A surface that mixes exposed hydrocarbon with many charges poses a double problem: a binder must cover the nonpolar patches without stranding charged groups away from water or a partner. Here that surface belongs to a GrpB domain from Actinomycetes, a predicted nucleotidyltransferase of the UPF0157 family, and the binder is a 72-residue helical miniprotein. All structures and outcomes below are computational predictions about the interface, not measurements.

Target sequence: MEDVAPVVEVVAYDPAWPERFTAARRLLVGALPTAVSIEHIGSTSVPGLAAKPIIDIQVVVPEVEAVLADLRPLEQLGYVYRPLVFPDDDQHLFFPRDTAGKRTEHLHVFGVTSPVPAENRLFRAYLAADAGAARRYEAAKRLAAERHPDSRARYGAAKEDAMRQLAAEARLWGSSTG

Starting binder: RAEAERYLRAFRRIVRAFAERVGLDPGESERLARRVRDAADNADEAETRRLFEDGMLDFLREFQRRLAERRR

A model of the two together, with the target as the first chain:
């Protein structure tokens, strides 16, 4: 207990992160057989980018209500529905998964009408294409973790401006390349 | 207080989405959501979130039980 200090930890990129996603995807195909797509998103999906070691998974389904009608397949895999993380977006369900007492995955389920999955793909693509942007994001995350090692809320707030700025840059980048 | 209203809206959306599938009375659905909102009147922020989350999950679990029974 005395050596477990930070609630928030940003670690160097781990090449095992894509393998963990692939293992999760295999199970999720079985649990969500109507899924349109299952993708690795977020910082752990960008090679070389330091991140919290939590795999962000994006699933698109025809209808989020069908998933809500029977949560058991996801619950059997250890995914726990948290209905109030995104209370203003009824097309976005959130299922964290803990392994051995630690958060290991964030499962995001979106309906096909949501624009957010495309935005997440764009953000990932931008960080993969622009090393300067990726370094700025990594620096912002490390600074936030250094300043707020014991408060996830303050960590989140501290990096939020950087995330917003990079998302705006990604949208401009996507428009100019499309 | 602003958070409780956001949570109430979220709860109402879930209840409305499933009421049609099992023929739930709209008035009963609204009373369920309102009971949780009223319970939160004197709760702090963390308890407010817990009350709404528990209410929403209880509703979904009960819906699942009813749906499973009807498939028998």
């Amino acid at each position: 207990m005395e050596d477990v200090a930070p609630v928030v930890e940003v670690v160097a990129y781990d090449p095992a992160w894509p393998e963990r996603f692939t293992a999760a995807r295999r199970l999720l195909v079985g649990a969500l057989p109507t899924a349109v797509s299952i993708e690795h998103i977020g910082s752990t999906s960008v090679p070389g980018l330091a991140a919290k070691p939590i795999i962000d998974i994006q699933v698109v389904v025809p209808e989020v209500e069908a998933v809500l009608a029977d949560l058991r397949p996801l619950e059997q895999l250890g995914y726990v529905y948290r209905p109030l993380v995104f209370p203003d977006d009824d097309q976005h369900l959130f299922f964290p998964r803990d392994t051995a007492g630690k958060r290991t995955e964030h499962l995001h389920v979106f309906g096909v009408t949501s624009p957010v999955p495309a935005e997440n793909r764009l953000f990932r693509a931008y960080l993969a294409a622009d090393a300067g942007a990726a370094r700025r994001y990594e620096a912002a995350k490390r600074l936030a973790a250094e300043r707020h090692p014991d408060s996830r809320a303050r960590y989140g707030a501290a990096k939020e401006d950087a995330m917003r700025q990079l998302a705006a840059e990604a949208r401009l980048w996507g428009s100019s390349t499309g | 207080r602003a958070e409780a209203e956001r949570y109430l809206r979220a709860f109402r959306r879930i209840v409305r989405a499933f009421a049609e599938r099992v023929g739930l009375d709209p008035g009963e659905s609204e009373r369920l959501a309102r009971r949780v909102r009223d319970a939160a009147d004197n709760a702090d922020e963390a308890e407010t979130r817990r009350l709404f989350e528990d209410g929403m999950l209880d509703f979904l679990r009960e819906f699942q039980r009813r749906l499973a029974e009807r498939r028998r």

The binder's first and third helices face the site. Its Y7, A10, R49, E53, M56 and L57 cover a target loop running through Y81, P83, L84 and P87, while its F18, L60, F63 and Q64 lie against the target's helical stretch around L68 and A69. Binder R6 and E53 form salt bridges with target D88 and R82, respectively. Each candidate is compared with the reference, the best design so far.

## Candidate 1

R1N+R49E+Q64R is predicted to make the design bind much worse. Binder R49 rests on target L84 and Q64 on target A69 and D70, while R1 has no lasting partner. The candidate yields no reliable bound structure, and the old contacts do not reveal why.

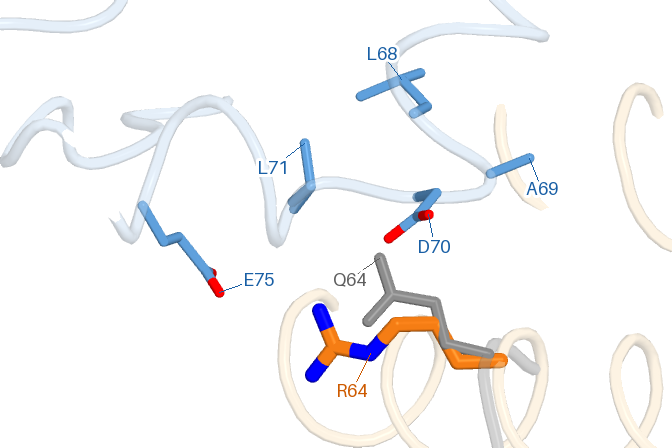
Q64R, overlaid on the reference pose, with the old side chain gray, the new one orange, and target residues including A69 and D70 blue. These views use one predicted model apiece and draw its polar contacts as dashes; some don't hold up in repeat predictions, and the text doesn't count them.

## Candidate 2

The A10L+F18M+E53Q variant is predicted to bind about as well as the reference, which stays. Binder L10 reaches target D90 as well as P87, and flexible, nonpolar M18 covers target E65, L68 and A69 as phenylalanine does. Neutral Q53 gives up the salt bridge to target R82 but still touches P83. Elsewhere, new packing along the target helix may offset losses at the loop.

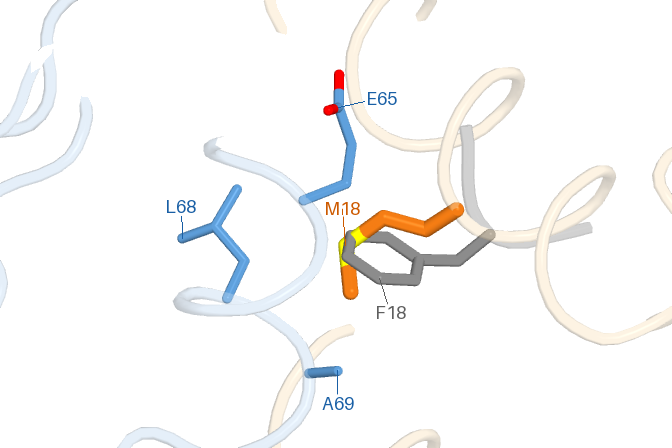
F18M beside target E65, L68 and A69.

## Candidate 3

A10V+R13Q+F18L+E53R brings a large predicted loss of affinity, and no dependable pose emerges. Arginine at binder position 53 would face target R82, turning attraction into repulsion, and R13Q replaces a hydrogen-bond donor to the target P87 backbone with a shorter one. Either could contribute, as could the reshaped nonpolar side chains at 10 and 18.

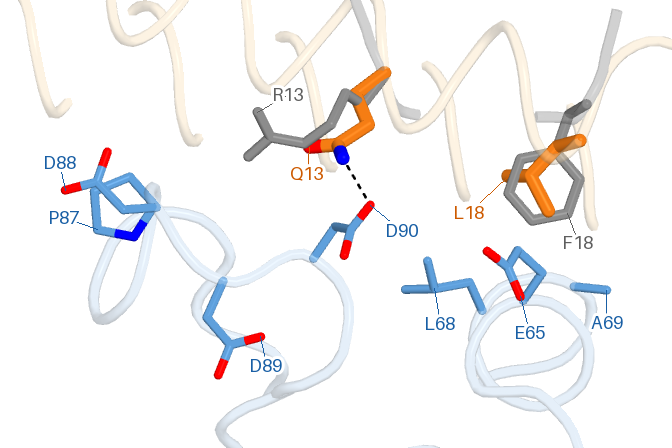
F18L and R13Q with target E65, L68, A69 and P87 through D90.

## Candidate 4

With I14L+A40S+Q64R+A68E in place, the target is engaged better in the prediction, and this becomes the reference. Binder E68 forms a salt bridge with target R72, where alanine has no steady contact. Binder R64 lies against target D70 and R72, so the new glutamate may also temper the repulsion between the arginines. Binder L14 only grazes target L68, and S40 stays clear of the target. The new bridge is a plausible cause, though it is not tested alone.

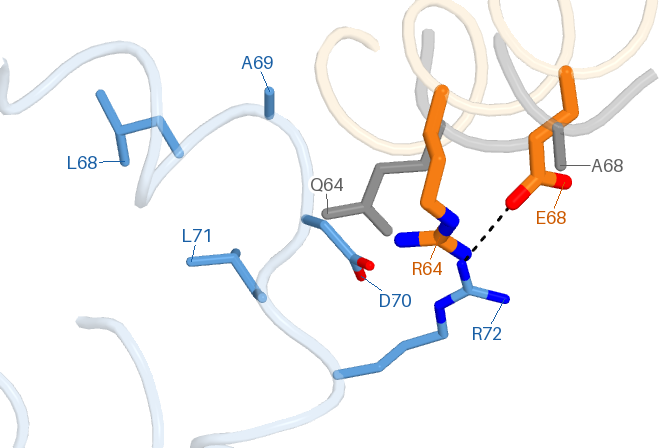
Q64R and A68E near target A69, D70 and R72.

## Candidate 5

R6S+Y7K+A17G+L60F renders the binder far less sticky in the model, which cannot place it with confidence. Serine cannot reproduce binder R6's bridge to target D88, and lysine replaces the ring lying on target L84 and P87. Phenylalanine may crowd target L68 and Y81, while glycine tends to loosen a helix. Their effects cannot be separated.

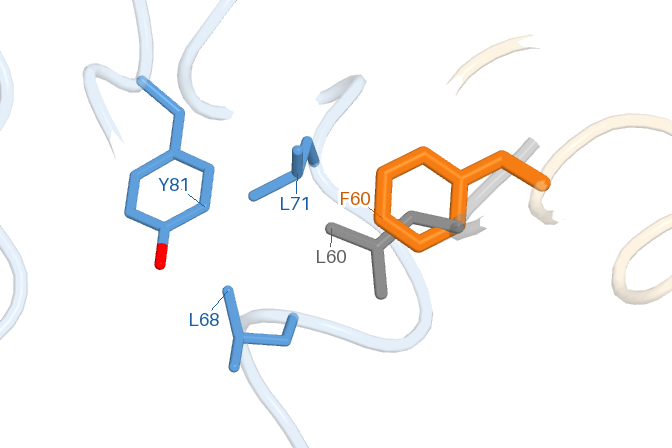
L60F, overlaid on the reference pose, near target L68, L71 and Y81.

## Candidate 6

R49E+F52Y+F63V is predicted to bind more tightly and becomes the reference. Binder positions 49 and 52 only brush target L84, both before and after, and the smaller V63 loses phenylalanine's contact with target A69. Binder R21 gains packing on target E65, but the contacts do not clearly explain the improvement. R49E, like Q64R, also occurs in candidate 1, so a poor combination need not condemn its parts.

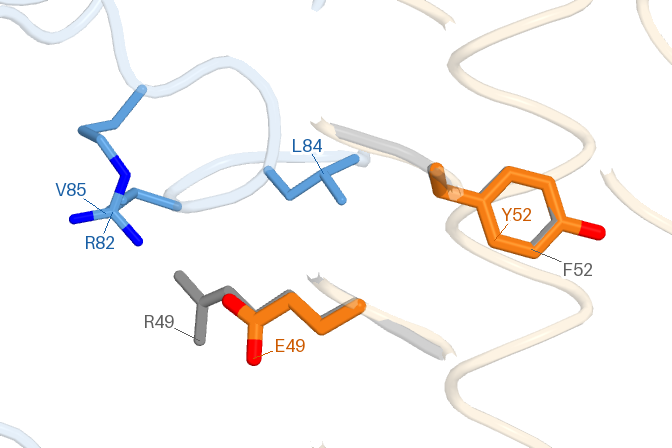
R49E and F52Y near target R82, L84 and V85.

## Candidate 7

Y7W+Y52A+L60M is expected to make the design bind much worse, and no credible complex forms. Tryptophan enlarges the ring on target L84 and P87, alanine removes a ring at the interface edge, and methionine reshapes the contact with target L68 and Y81. All are nonpolar, which suggests that shape matters as well as hydrophobicity.

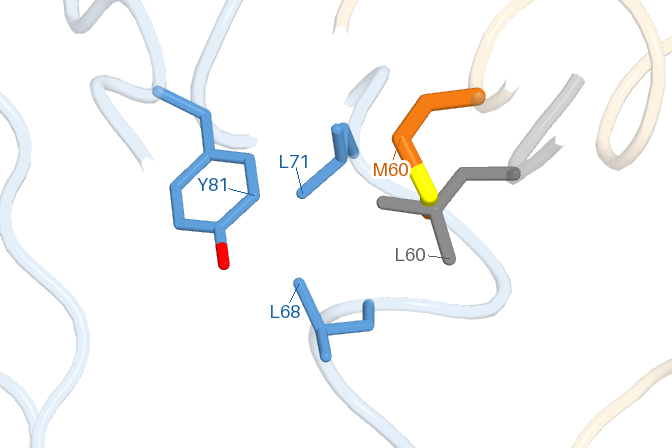
L60M beside target L68, L71 and Y81.

## Candidate 8

The R6K+E53D+L57I+R64F variant is predicted to bind far worse, with its placement unresolved. Lysine and aspartate preserve charge but alter the reach toward target D88 and R82. Isoleucine branches closer to the backbone than the leucine on target Y81 and P83, and phenylalanine offers no charge to target D70. Even conservative replacements may disturb a fit when combined.

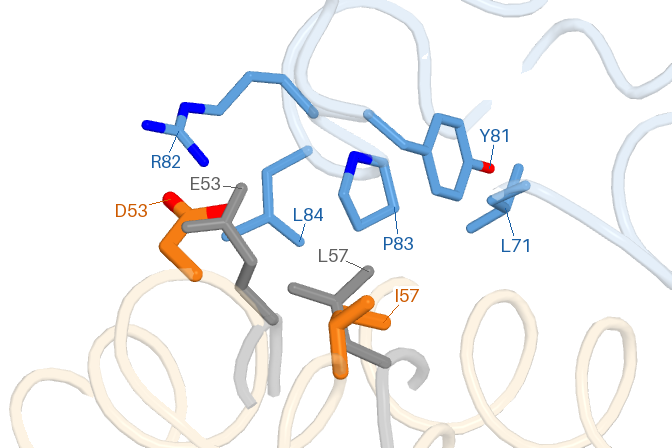
E53D and L57I near target Y81, R82, P83 and L84.

## Candidate 9

Y52H+E53K+E68V carries a steep computed loss of affinity and gives no trustworthy pose. It removes the binder glutamates that pair with target R82 and R72, and histidine changes the ring beside target L84. Since candidate 2 tolerates neutral Q53, lysine's positive charge may matter more than the missing bridge to R82.

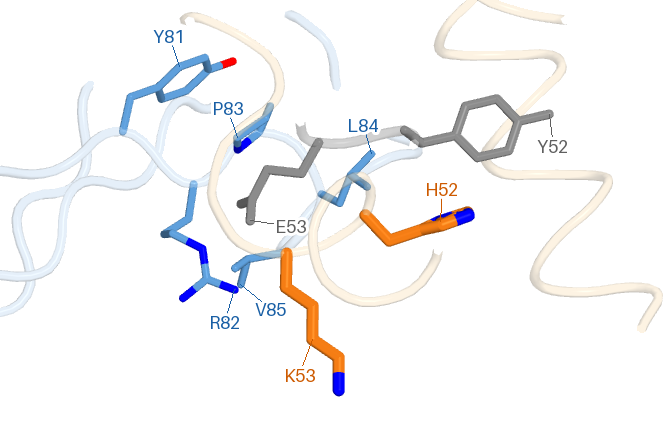
E53K and Y52H, overlaid on the reference pose, near target R82, P83 and L84.

## Candidate 10

With R16F+A43L+D54Q in place, modelled binding is about level with the reference, which is retained. None of these positions holds a steady target contact before or after, so the added nonpolar side chains find nothing on the target to cover. Binder Y7 slips off target P87 without evident cost.

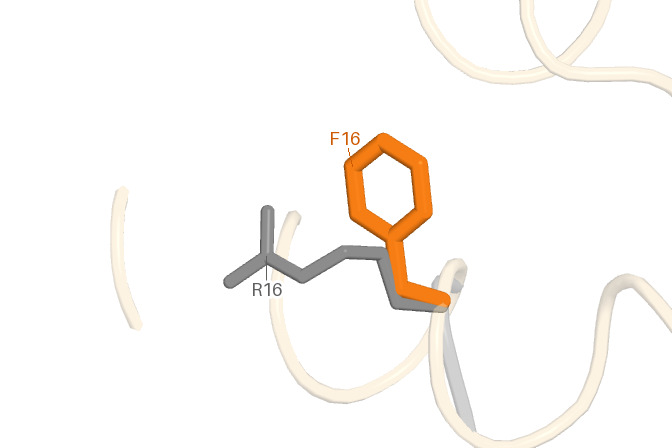
R16F, with no target residue close enough to draw.

## Candidate 11

L14H+R21F+E49M+E68S leaves the binder much less sticky by prediction, although it still has a defined pose. Binder F21 lies on target E63, E65 and A66 but cannot keep arginine's salt bridge to E63, and S68 loses the bridge to target R72. Binder H14 now meets target L84 and D90, while M49 and M56 lose touch with L84. The new packing apparently fails to repay the lost charge pairs and loop contacts.

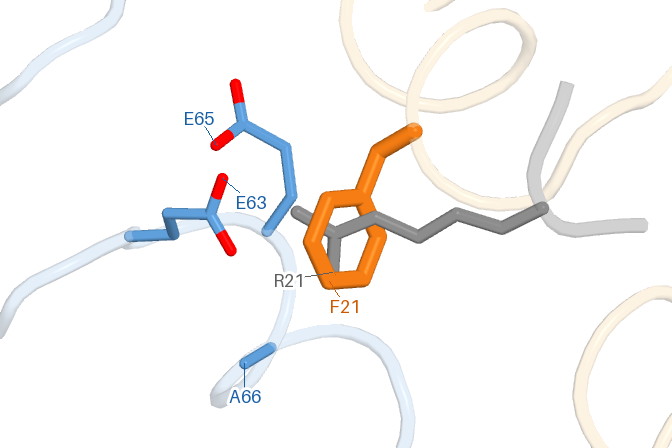
R21F near target E63, E65 and A66, with the old binder overlaid on the new pose.

## Candidate 12

F18N+E53V+L57V+L67Y is predicted to bind far more loosely, without a convincing docked structure. Asparagine puts a small polar group where binder F18 covers target L68 and A69. The valines shorten side chains on target P83 and remove the bridge to R82, while position 67 only skims target A69. Lost nonpolar coverage is a likely contributor.

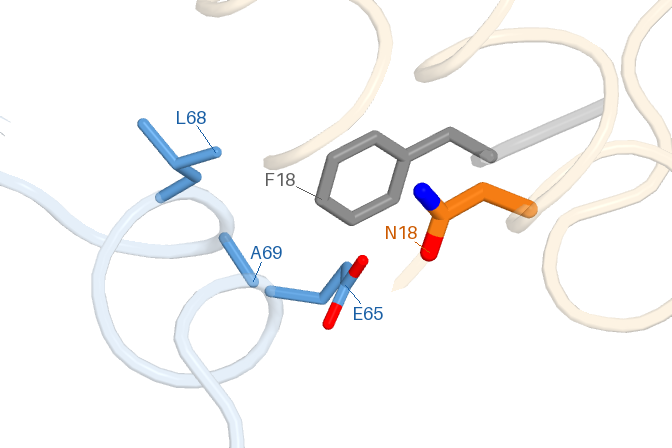
F18N, overlaid on the reference pose, beside target E65, L68 and A69.

## Candidate 13

R13Y+A17E+E49S+E68D makes predicted binding much worse and leaves the pose uncertain. Tyrosine may miss binder R13's hydrogen bond to the target P87 backbone, and E17 brings a negative charge near target E65. Aspartate shortens the reach to target R72, while position 49 has little contact to lose. No single cause is isolated.

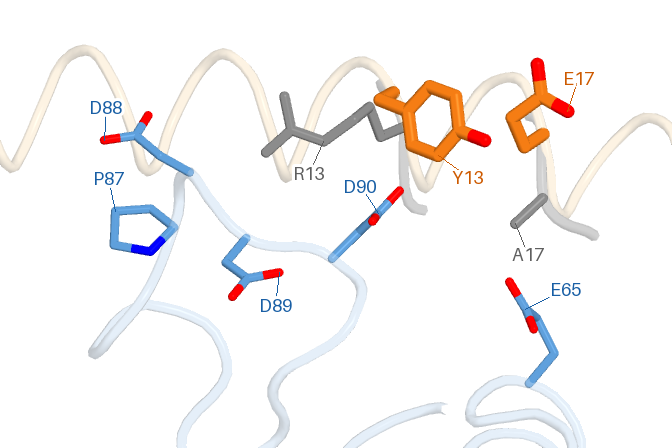
R13Y and A17E, overlaid on the reference pose, near target E65 and P87 through D90.

## Candidate 14

The A39G+E69A+R70M variant is predicted to bind far worse, and no reliable complex is found. None of these binder positions steadily touches the target, so contacts offer no explanation. Glycine might destabilize the second helix, but that is conjecture.

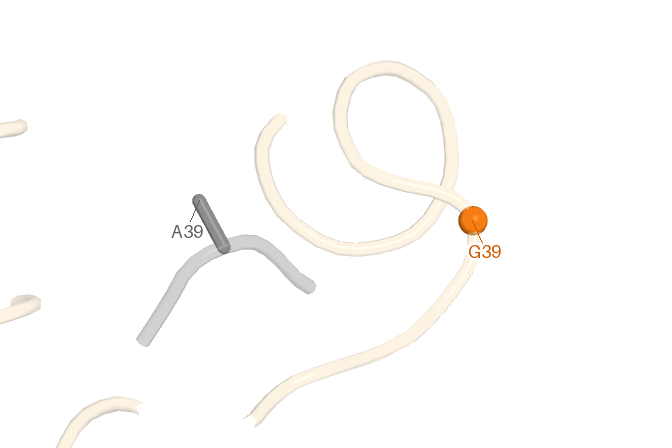
A39G, overlaid on the reference pose, with no target residue close enough to draw.

## Candidate 15

R1N+S29A+G55A has little computed effect on affinity, and the reference stands. These replacements, at the binder's amino terminus and in its second and third helices, neither make nor break a lasting target contact. Alanine generally suits helices, but no benefit shows here.

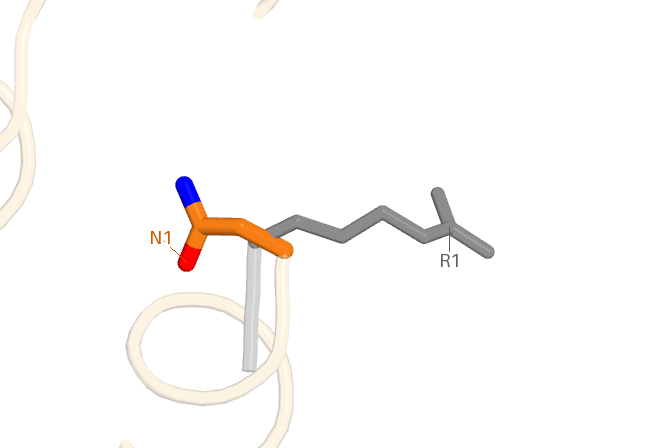
R1N, with no target residue close enough to draw.

## Candidate 16

With Y7F+R13N+E68R in place, predicted engagement is far poorer and no firm pose remains. Phenylalanine keeps a ring for target L84 and P87 but drops the hydroxyl. Asparagine may be too short to reach the target P87 backbone, and binder R68 would put a positive charge beside both target R72 and binder R64. That repulsion is a reasonable suspect, though unproven.

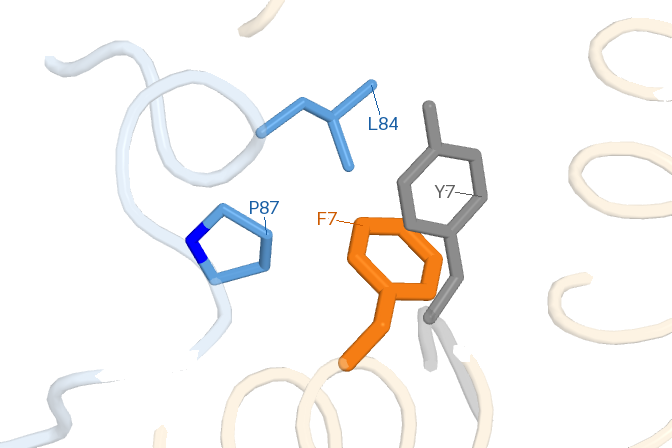
Y7F beside target L84 and P87.

## What the target wants

The best design is candidate 6, which carries I14L+A40S+R49E+F52Y+F63V+Q64R+A68E and is predicted to bind far better than the start, with a confidently modelled interface.

Final binder: RAEAERYLRAFRRLVRAFAERVGLDPGESERLARRVRDASDNADEAETERLYEDGMLDFLREVRRRLEERRR

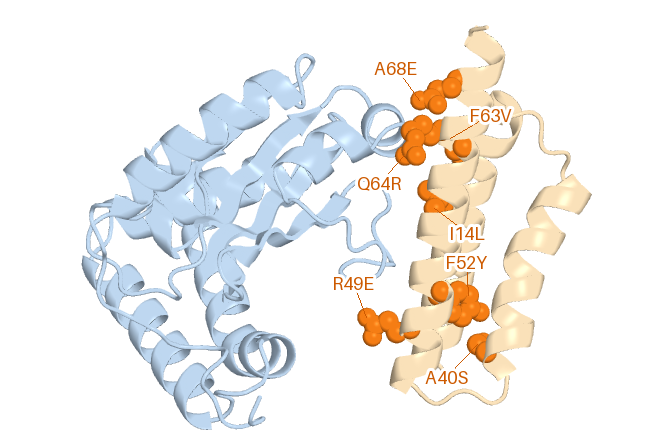
The final complex, with the target pale blue, the binder pale orange, and side chains that differ from the start as orange spheres.

The predictions favor a fitted nonpolar center. Binder Y7 and A10 cover target P87, with Y7 also on L84; binder M56 and L57 meet target P83; and binder F18 and L60 cover target L68. Leucine at 10 and methionine at 18 are tolerated in one combination.

Around this center, the predictions favor long, complementary polar side chains: binder R6 for target D88, R21 for E63, E53 for R82, E68 for R72, and R64 beside D70, with R13 bonding to the target P87 backbone. Glutamine can stand in at 53 in at least one setting.

The predictions argue against positive charge at binder positions 53 and 68, small or polar groups in the nonpolar center, and new glycines in helices. Every candidate that replaces R13 or E68 also fares far worse. Because all replacements come in groups, these preferences remain inferences about the individual positions.